# Tuning a minibinder against a Fusarium oxysporum DUF302 protein

The surface this binder covered was mostly helical: a stretch of valine, alanine, leucine and methionine side chains, with a tryptophan toward one end and several charged residues nearby. It belonged to a DUF302 domain-containing protein from Fusarium oxysporum, and the 64-residue minibinder met it with two helices and a loop. All structures and binding outcomes here were computed predictions, and none was measured in an experiment.

Target sequence: MSSSEIELTAGELKELIEMNIKALYAFDKVRLFLVKRIEEASGRVLYGAGVATFPSTAETEIFLRSSGRRFTIESALEDILEQTMVKLSKEMLFPEWCVKVLNVNIAALYASMPVTKLFVCKRGELYVAGVATPHTCGHGSVLLKGIERTTAEGALESLLDETAKELTKEMNF

Starting binder: MDEYQPLALIVMRRLAGQLSREELREIAVAYFLVRDFYGKRPPTEQDEADVRAEASRWFDEVMP

This is the structural model for those sequences.
């Protein structure tokens, strides 16, 4: 692995995770949280992340928690981002073979990019899915997105279509 | 997008240097499942077995 590869910043990762959280838990008060602790045996700083409800009068319910020993905020956030995408695919009944094809389309389409991430975002009553890359000149860049749909599943289907269309244009080279 | 079979070939060739032969085979199976069932009906276990057999025969032919 080259030290010159571009990685997503913590801020960029939080943006993508928050988009996925809004898609997964649109009707709940759900937040991404970070924890930092010092491992007693080693003196090393460890980071964790999770997704939880924070109700004013009830117990906090944790939906997701990063796993393992993680030495950077980015590593913990990357784990949560992956977990939210897995959960979106399962809970939205978007078939995993469709998710696999979508991810392969993205990898083939943007093979020259060091990092790309799939996201789903809810804005009002509509969902949109897209592909994002590291922040280079300002706000994180969206490389491609589908059409807004009334369900997260429909948004993912639209993005699948868009990635296939983009790759099909390349077939006629 | 009805062209998932030719699309599978493009993406498999582009990713061949990064993935094992068995990983590429699983990609072919996934693309054939999309071709046959996306926006139509859920595949049964028999449908999945039939698609795997067909995709594997095609894969062995085009990716020797």
């Amino acid at each position: 692995m080259s030290s010159s590869e571009i990685e997503l910043t913590a801020g960029e990762l939080k943006e993508l995770i928050e988009m996925n959280i809004k898609a997964l838990y649109a009707f709940d008060k759900v937040r991404l949280f970070l924890v930092k602790r010092i491992e007693e045996a080693s003196g090393r700083v460890l980071y964790g992340a999770g997704v939880a409800t924070f109700p004013s009068t009830a117990e906090t319910e944790i939906f997701l928690r990063s796993s393992g020993r993680r030495f950077t905020i980015e590593s913990a956030l990357e784990d949560i981002l992956e977990q939210t995408m897995v959960k979106l695919s399962k809970e939205m009944l978007f078939p995993e073979w469709c998710v696999k094809v979508l991810n392969v389309n993205i990898a083939a389409l943007y093979a020259s990019m060091p990092v790309t991430k799939l996201f789903v975002c809810k804005r009002g009553e509509l969902y949109v899915a897209g592909v994002a890359t590291p922040h280079t000149c300002g706000h994180g860049s969206v490389l491609l997105k589908g059409i807004e749909r009334t369900t997260a599943e429909g948004a993912l289907e639209s993005l699948l279509d868009e990635t296939a269309k983009e790759l099909t244009k390349e077939m006629n080279f | 997008m009805d062209e998932y079979q030719p699309l599978a070939l493009i993406v498999m060739r582009r990713l061949a240097g990064q993935l094992s032969r068995e990983e590429l085979r699983e990609i072919a199976v996934a693309y054939f499942l999309v071709r046959d069932f996306y926006g139509k009906r859920p595949p049964t276990e028999q449908d999945e077995a039939d698609v795997r057999a067909e995709a594997s025969r095609w894969f062995d032919e085009v990716m020797p």

At the start, binder helix 1 lay against target residues including A108, A164, L167 and M171. Helix 2 covered the target from W97 to N105, and the following loop reached target W97, E157 and L160. Mutations always refer to the binder, and each variant was made from, and compared with, the best design so far, called the working design.

## Where helix 1 met the target's alanines

L15M was predicted to leave binding about the same. The leucine on helix 1 only grazed target V104 and A107, and methionine made similarly light contact with A107 and A108. One hydrophobic side chain apparently stood in for another at the edge of the interface, and L15 stayed.

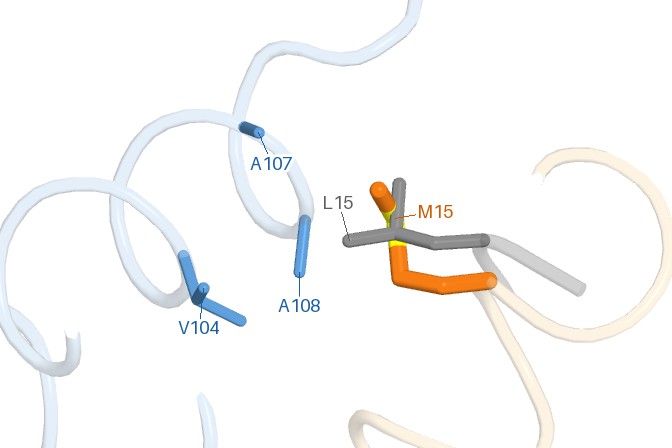
L15M beside target V104, A107 and A108, with the old side chain in gray, the new one in orange and target residues in blue. The close-ups each come from a single predicted structure, whose polar contacts are dashed; some don't hold up in repeat predictions, and the text doesn't count them.

## Helix 2 and the following loop

On helix 2, Y31M was predicted to impair binding. The tyrosine had rested on target V101 and V104 and hydrogen-bonded to N105. Methionine is hydrophobic but has neither the ring nor the hydroxyl. The variant could not be placed reliably on the target, and either loss might have mattered.

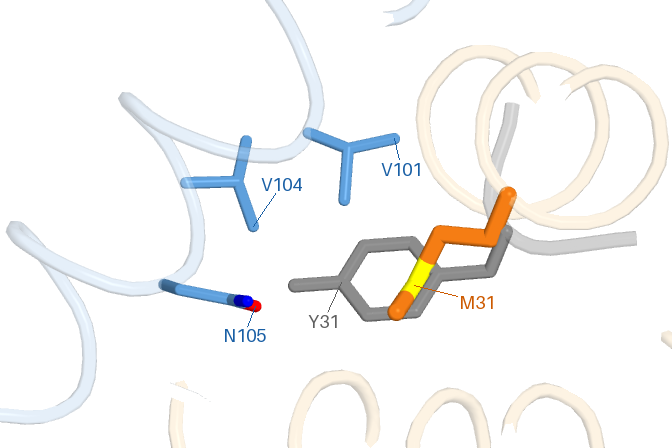
Y31M with target V101, V104 and N105.

Y31R also weakened predicted binding. Arginine can donate hydrogen bonds to an asparagine such as target N105, but it would bring a flexible, charged side chain to the valines that tyrosine had covered. That mismatch was only an inference, since no dependable bound structure emerged.

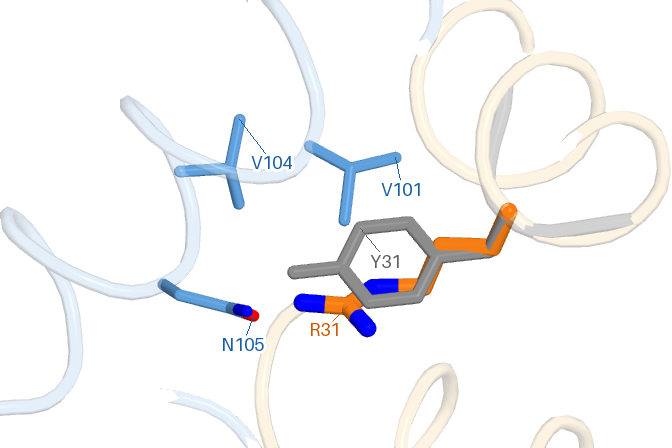
Y31R laid onto the earlier design's pose, near target V101, V104 and N105.

In the loop, P43F was predicted to impair binding. Proline had sat against target W97, while the phenylalanine variant's placement was uncertain. Proline restricts the backbone, so its replacement may have loosened the loop, or the larger ring may have lacked room.

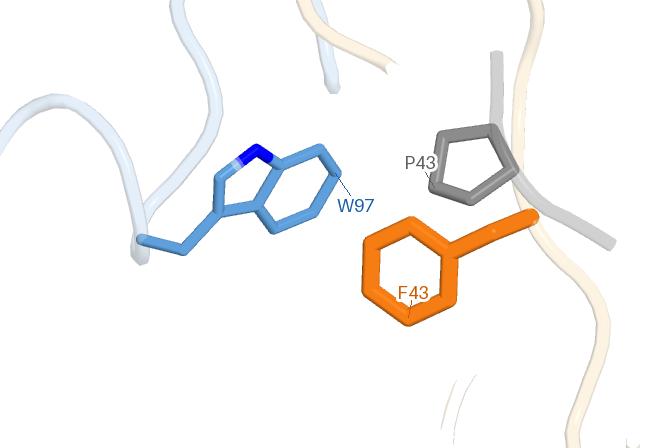
P43F next to target W97.

The prediction for F37I, back on helix 2, was poorer binding. Phenylalanine had also leaned on target W97, and a branched isoleucine plausibly made a poor substitute for a flat ring against tryptophan. The modelled complex was too uncertain to confirm this.

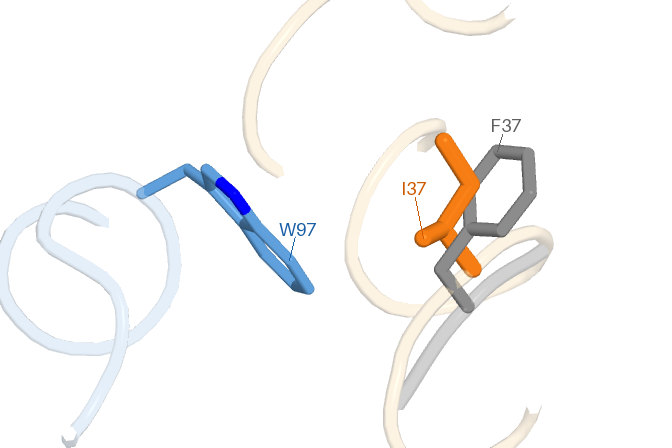
F37I superimposed on the earlier design's pose, with target W97.

Y31Q was predicted to impair binding. Glutamine could in principle have kept a hydrogen bond to target N105, but it offered much less hydrophobic surface to V101 and V104. No trustworthy pose resulted, and the outcome suggested that hydrogen-bonding ability alone was insufficient here.

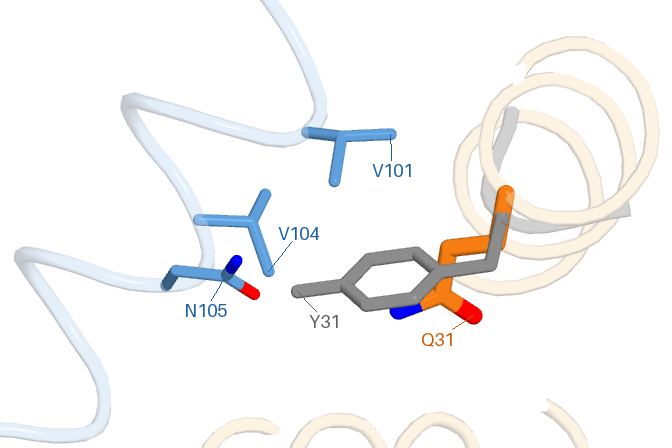
Y31Q alongside target V101, V104 and N105.

Together, V34L+Y38W lowered predicted binding. V34 on helix 2 had nestled among target W97, C98 and V101, while Y38 in the loop lay against E157 and L160. Both replacements were larger, making crowding possible, but the variant had no reliable docking and neither mutation could be blamed separately.

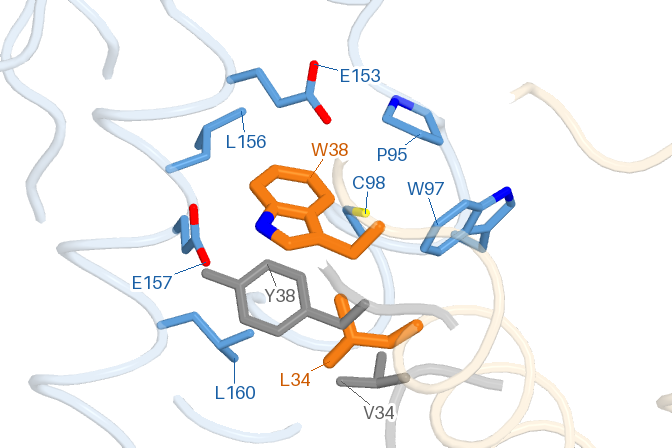
V34L+Y38W among target residues including W97, C98, E157 and L160.

At the same positions, V34I+Y38H was predicted to impair binding as well. Isoleucine added a carbon where valine had fitted beside target W97, and histidine offered a smaller, more polar ring where tyrosine had met L160. Again the binding geometry was unresolved and the effects were inseparable.

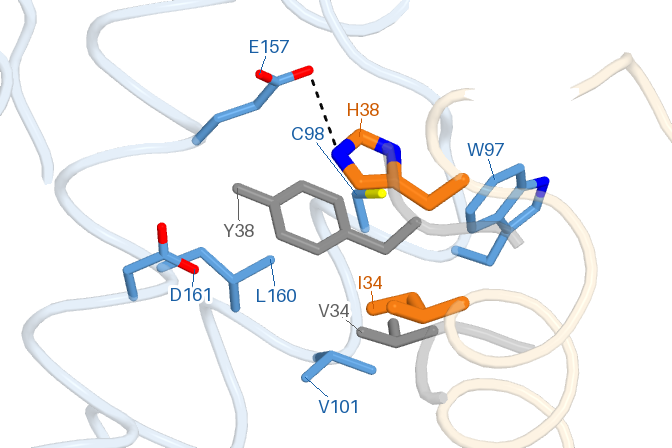
V34I+Y38H with target W97, C98, V101, E157, L160 and D161.

Y31F made little difference to predicted binding. Phenylalanine kept the packing on target V101 and V104 without the hydrogen bond to N105. Elsewhere, binder L15 settled against target A107 and binder Y4 left target A164. Set beside methionine, arginine and glutamine, this implied that the aromatic ring mattered more than the hydroxyl. The starting sequence remained the working design.

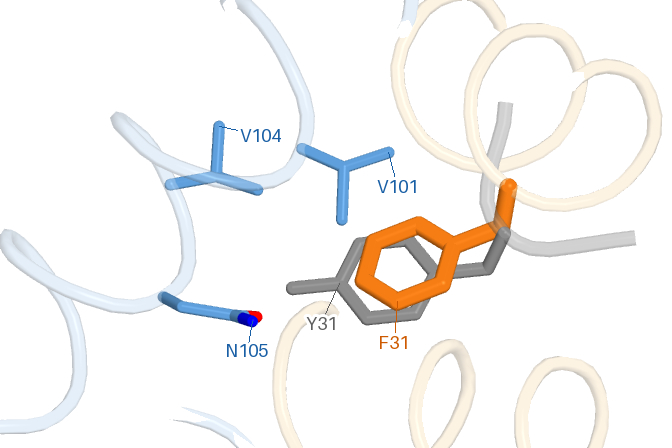
Y31F beside target V101, V104 and N105.

## The contact face of helix 1

With V11L, predicted binding held roughly level. Valine had touched target V104 and A108, whereas leucine kept V104 alone. Binder P6, L7 and I10 gained contact with target F173, but binder R14 lost its hydrogen bond to the target A108 backbone and its salt bridge to E170, and binder F37 left target W97. The gains and losses may have cancelled, and V11 was retained.

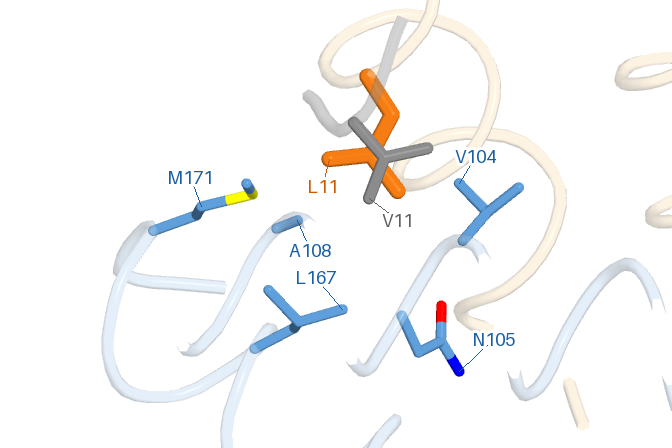
V11L with target V104, N105, A108, L167 and M171.

L7K was predicted to improve binding. Leucine had contacted target A164 and L167, and lysine kept A164. Binder V11 now reached target L167 and binder L15 reached A107, while binder Y4 and Y31 lost target A164 and V104, respectively. Lysine can pack with its carbon chain while leaving its charge in water, though these contacts did not clearly explain the gain. L7K entered the working design.

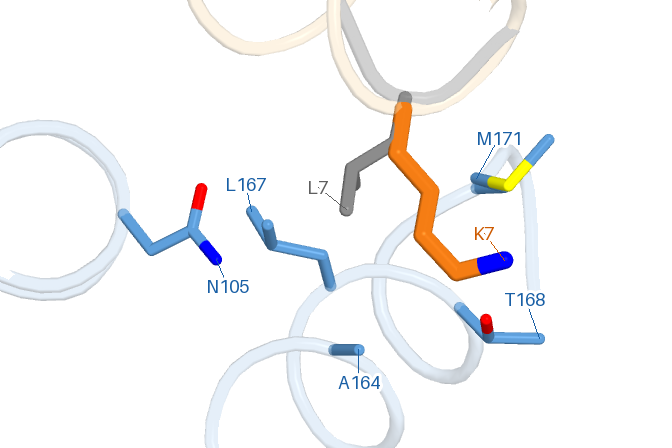
L7K near target N105, A164, L167, T168 and M171.

L15K was predicted to impair binding severely. In the working design, L15 rested on target A107, and with lysine there the binder had no credible placement. Since methionine had been tolerated earlier, the likely problem was a charge beside a nonpolar patch with nothing to compensate it.

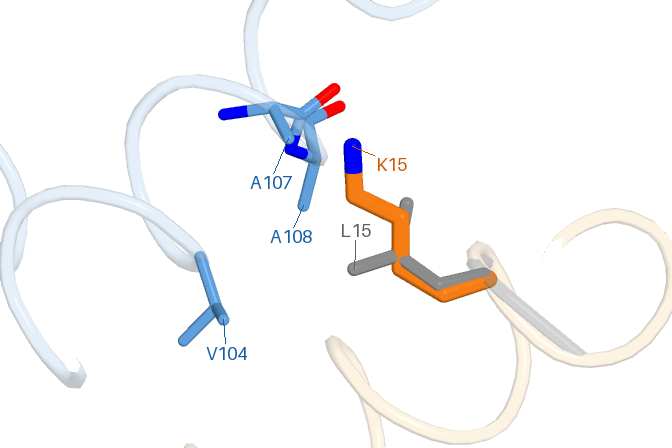
L15K laid onto the earlier design's pose, by target V104, A107 and A108.

I10F brought a large improvement in predicted binding. Isoleucine had contacted target M171, whereas phenylalanine spread across L167, E170 and M171, and binder L15 also picked up target A108. The broad ring probably covered this stretch of target helix more fully. The mutation was carried forward with L7K.

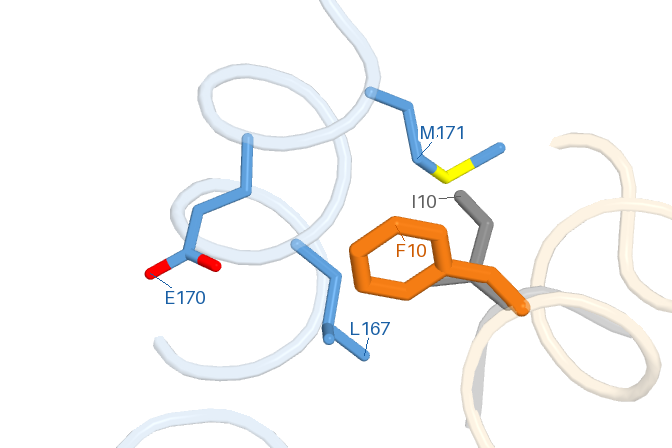
I10F against target L167, E170 and M171.

## The loop and both helices

P6K+Y38R was predicted to improve binding. Position 6 on helix 1 merely brushed target M171 before and after. In the loop, Y38 had by then been lying against target F94, P95, W97, C98 and E157, while arginine packed against C98 and L160 and formed a salt bridge with D161. That charge pair was a plausible explanation, but neither mutation was tested alone. Both joined the working design.

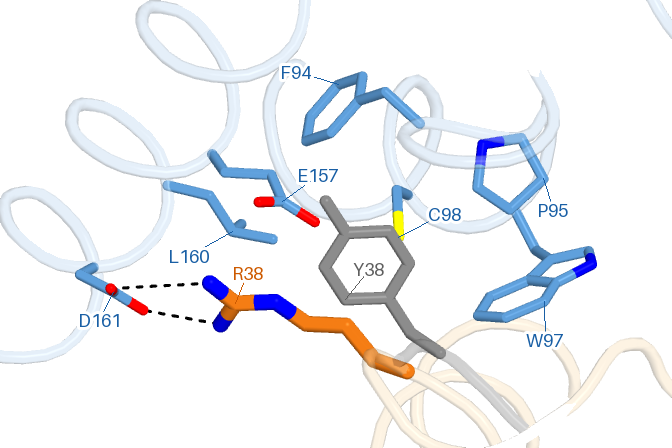
Y38R among target F94, P95, W97, C98, E157, L160 and D161.

F10H left predicted binding essentially unchanged. Histidine kept the contact with target M171, gave up L167, and hydrogen-bonded to E170 where phenylalanine had packed against it. A polar interaction seemingly made up for lost hydrophobic contact, so either flat ring could serve. F10 stayed.

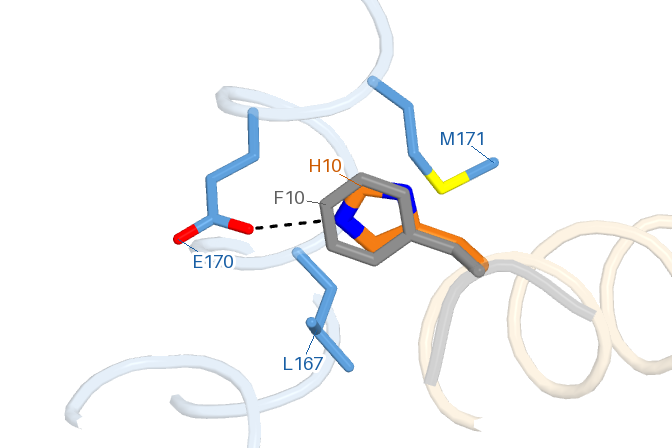
F10H with target L167, E170 and M171.

For F10I+I27D, the prediction was sharply impaired binding. Isoleucine only skimmed target L167, losing the ring's coverage of E170 and M171. On helix 2, aspartate kept position 27's contact with target V104 and added a salt bridge to K100. Binder K7 lost the hydrogen bond to target T168 and the packing on M171 that it had by then acquired, and binder L15 left target V104. Undoing I10F probably contributed, but a carboxylate beside a valine could also have been costly.

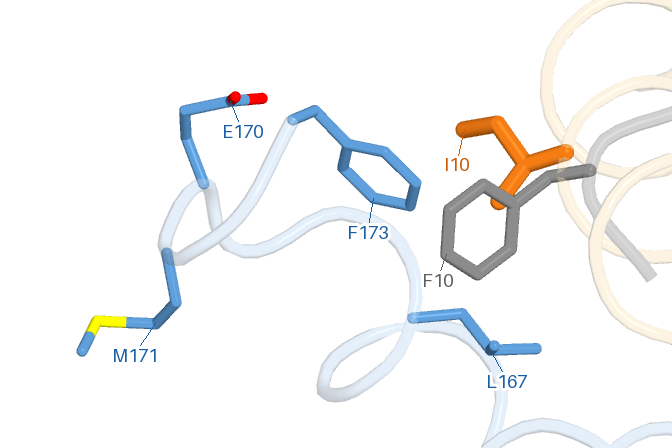
F10I near target L167, E170, M171 and F173.

R38V was predicted to impair binding. The short valine touched target W97 but gave up arginine's packing on C98 and L160 and its salt bridge to D161, and binder L15 lost target A108. With binder K6 still present, this supported a role for arginine's reach and charge, without showing what P6K had contributed.

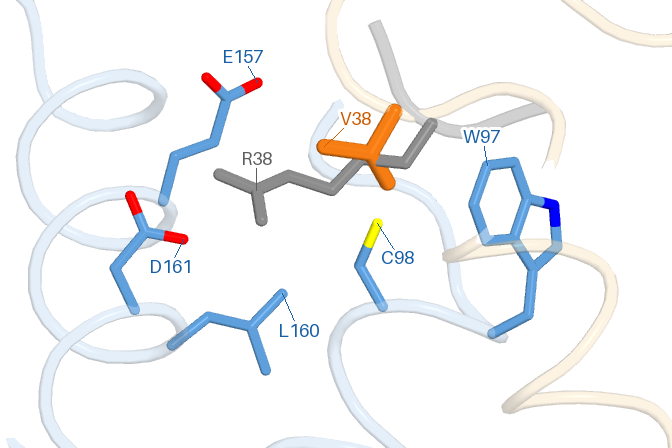
R38V with target W97, C98, E157, L160 and D161.

Predicted binding scarcely moved with V11A. Valine had packed against target V104, A108 and L167, while alanine only just reached V104 and A108. Binder Y31 regained target V104 as binder L15 lost V104 and A108. Together with V11L, this suggested that position 11 tolerated nonpolar side chains of different sizes. Valine was kept.

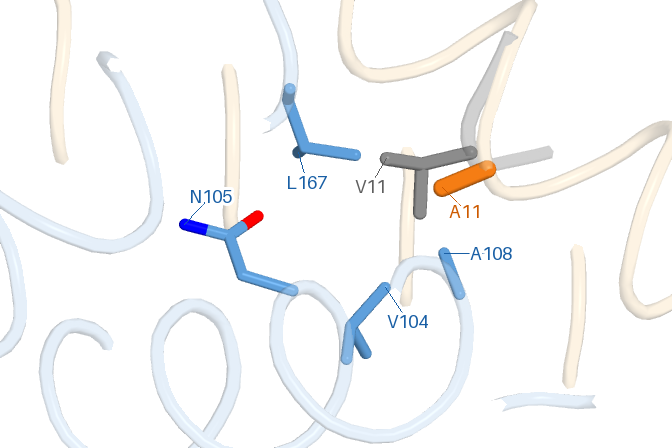
V11A beside target V104, N105, A108 and L167.

L33E, on helix 2, was predicted to impair binding. Glutamate still lay against target W97, as leucine had, but binder L15 lost target V104 and binder R38 lost target L160. A carboxylate was presumably a poorer neighbor for the tryptophan ring, so preserving a contact did not necessarily preserve its value. L33 stayed.

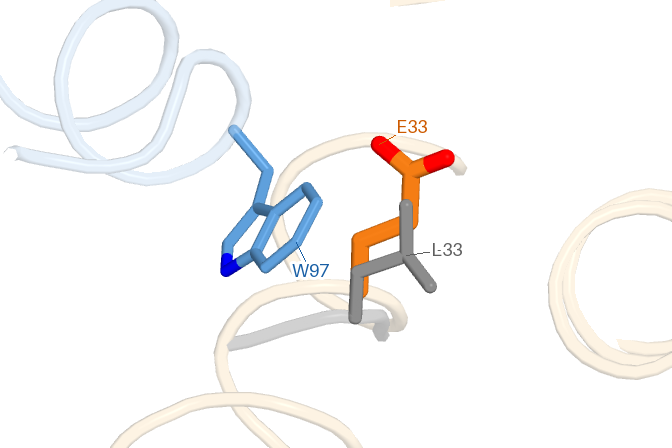
L33E next to target W97.

## The whole interface

The best design overall carried P6K+L7K+I10F+Y38R. It was predicted to bind far better than the starting design, and its interface was modelled with confidence.

Final binder: MDEYQKKALFVMRRLAGQLSREELREIAVAYFLVRDFRGKRPPTEQDEADVRAEASRWFDEVMP

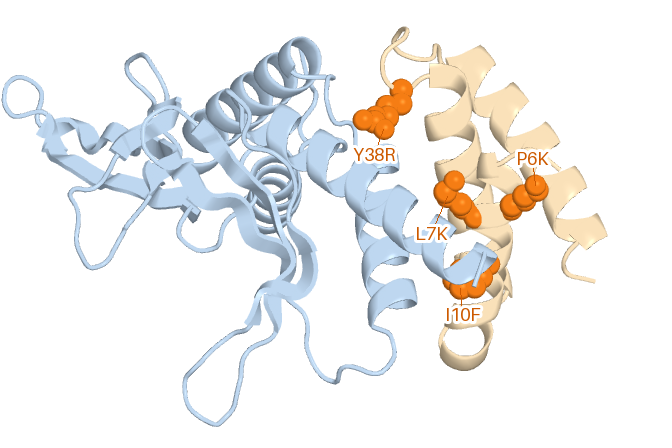
The final complex, with the target in pale blue, the binder in pale orange and the side chains that differ from the start as orange spheres.

On helix 1, the predictions favored a flat ring at binder position 10, either phenylalanine or histidine, against target E170 and M171. They preferred lysine to leucine at 7, near target A164 and T168, and leucine or methionine at 15. Position 11 accepted alanine, valine or leucine, and the value of lysine at 6 remained unknown. Binder R14 bonded to the target A108 backbone and paired with E170, but was never varied.

On helix 2 and the loop, they favored an aromatic ring at binder position 31 over target V101, the binder's L33, F37 and P43 around target W97, and arginine at 38 within reach of target D161. Binder I27 and V34 supplied hydrophobic packing, although they were changed only in double mutants, so their individual needs were less certain.

The changes to avoid, by these predictions, were removing the rings at 10, 31 or 37, replacing P43 with phenylalanine, shortening R38 to valine, and introducing lysine at 15 or glutamate at 33. Charged side chains seemed best placed where the target offered a polar partner, though a new salt bridge did not guarantee better predicted binding.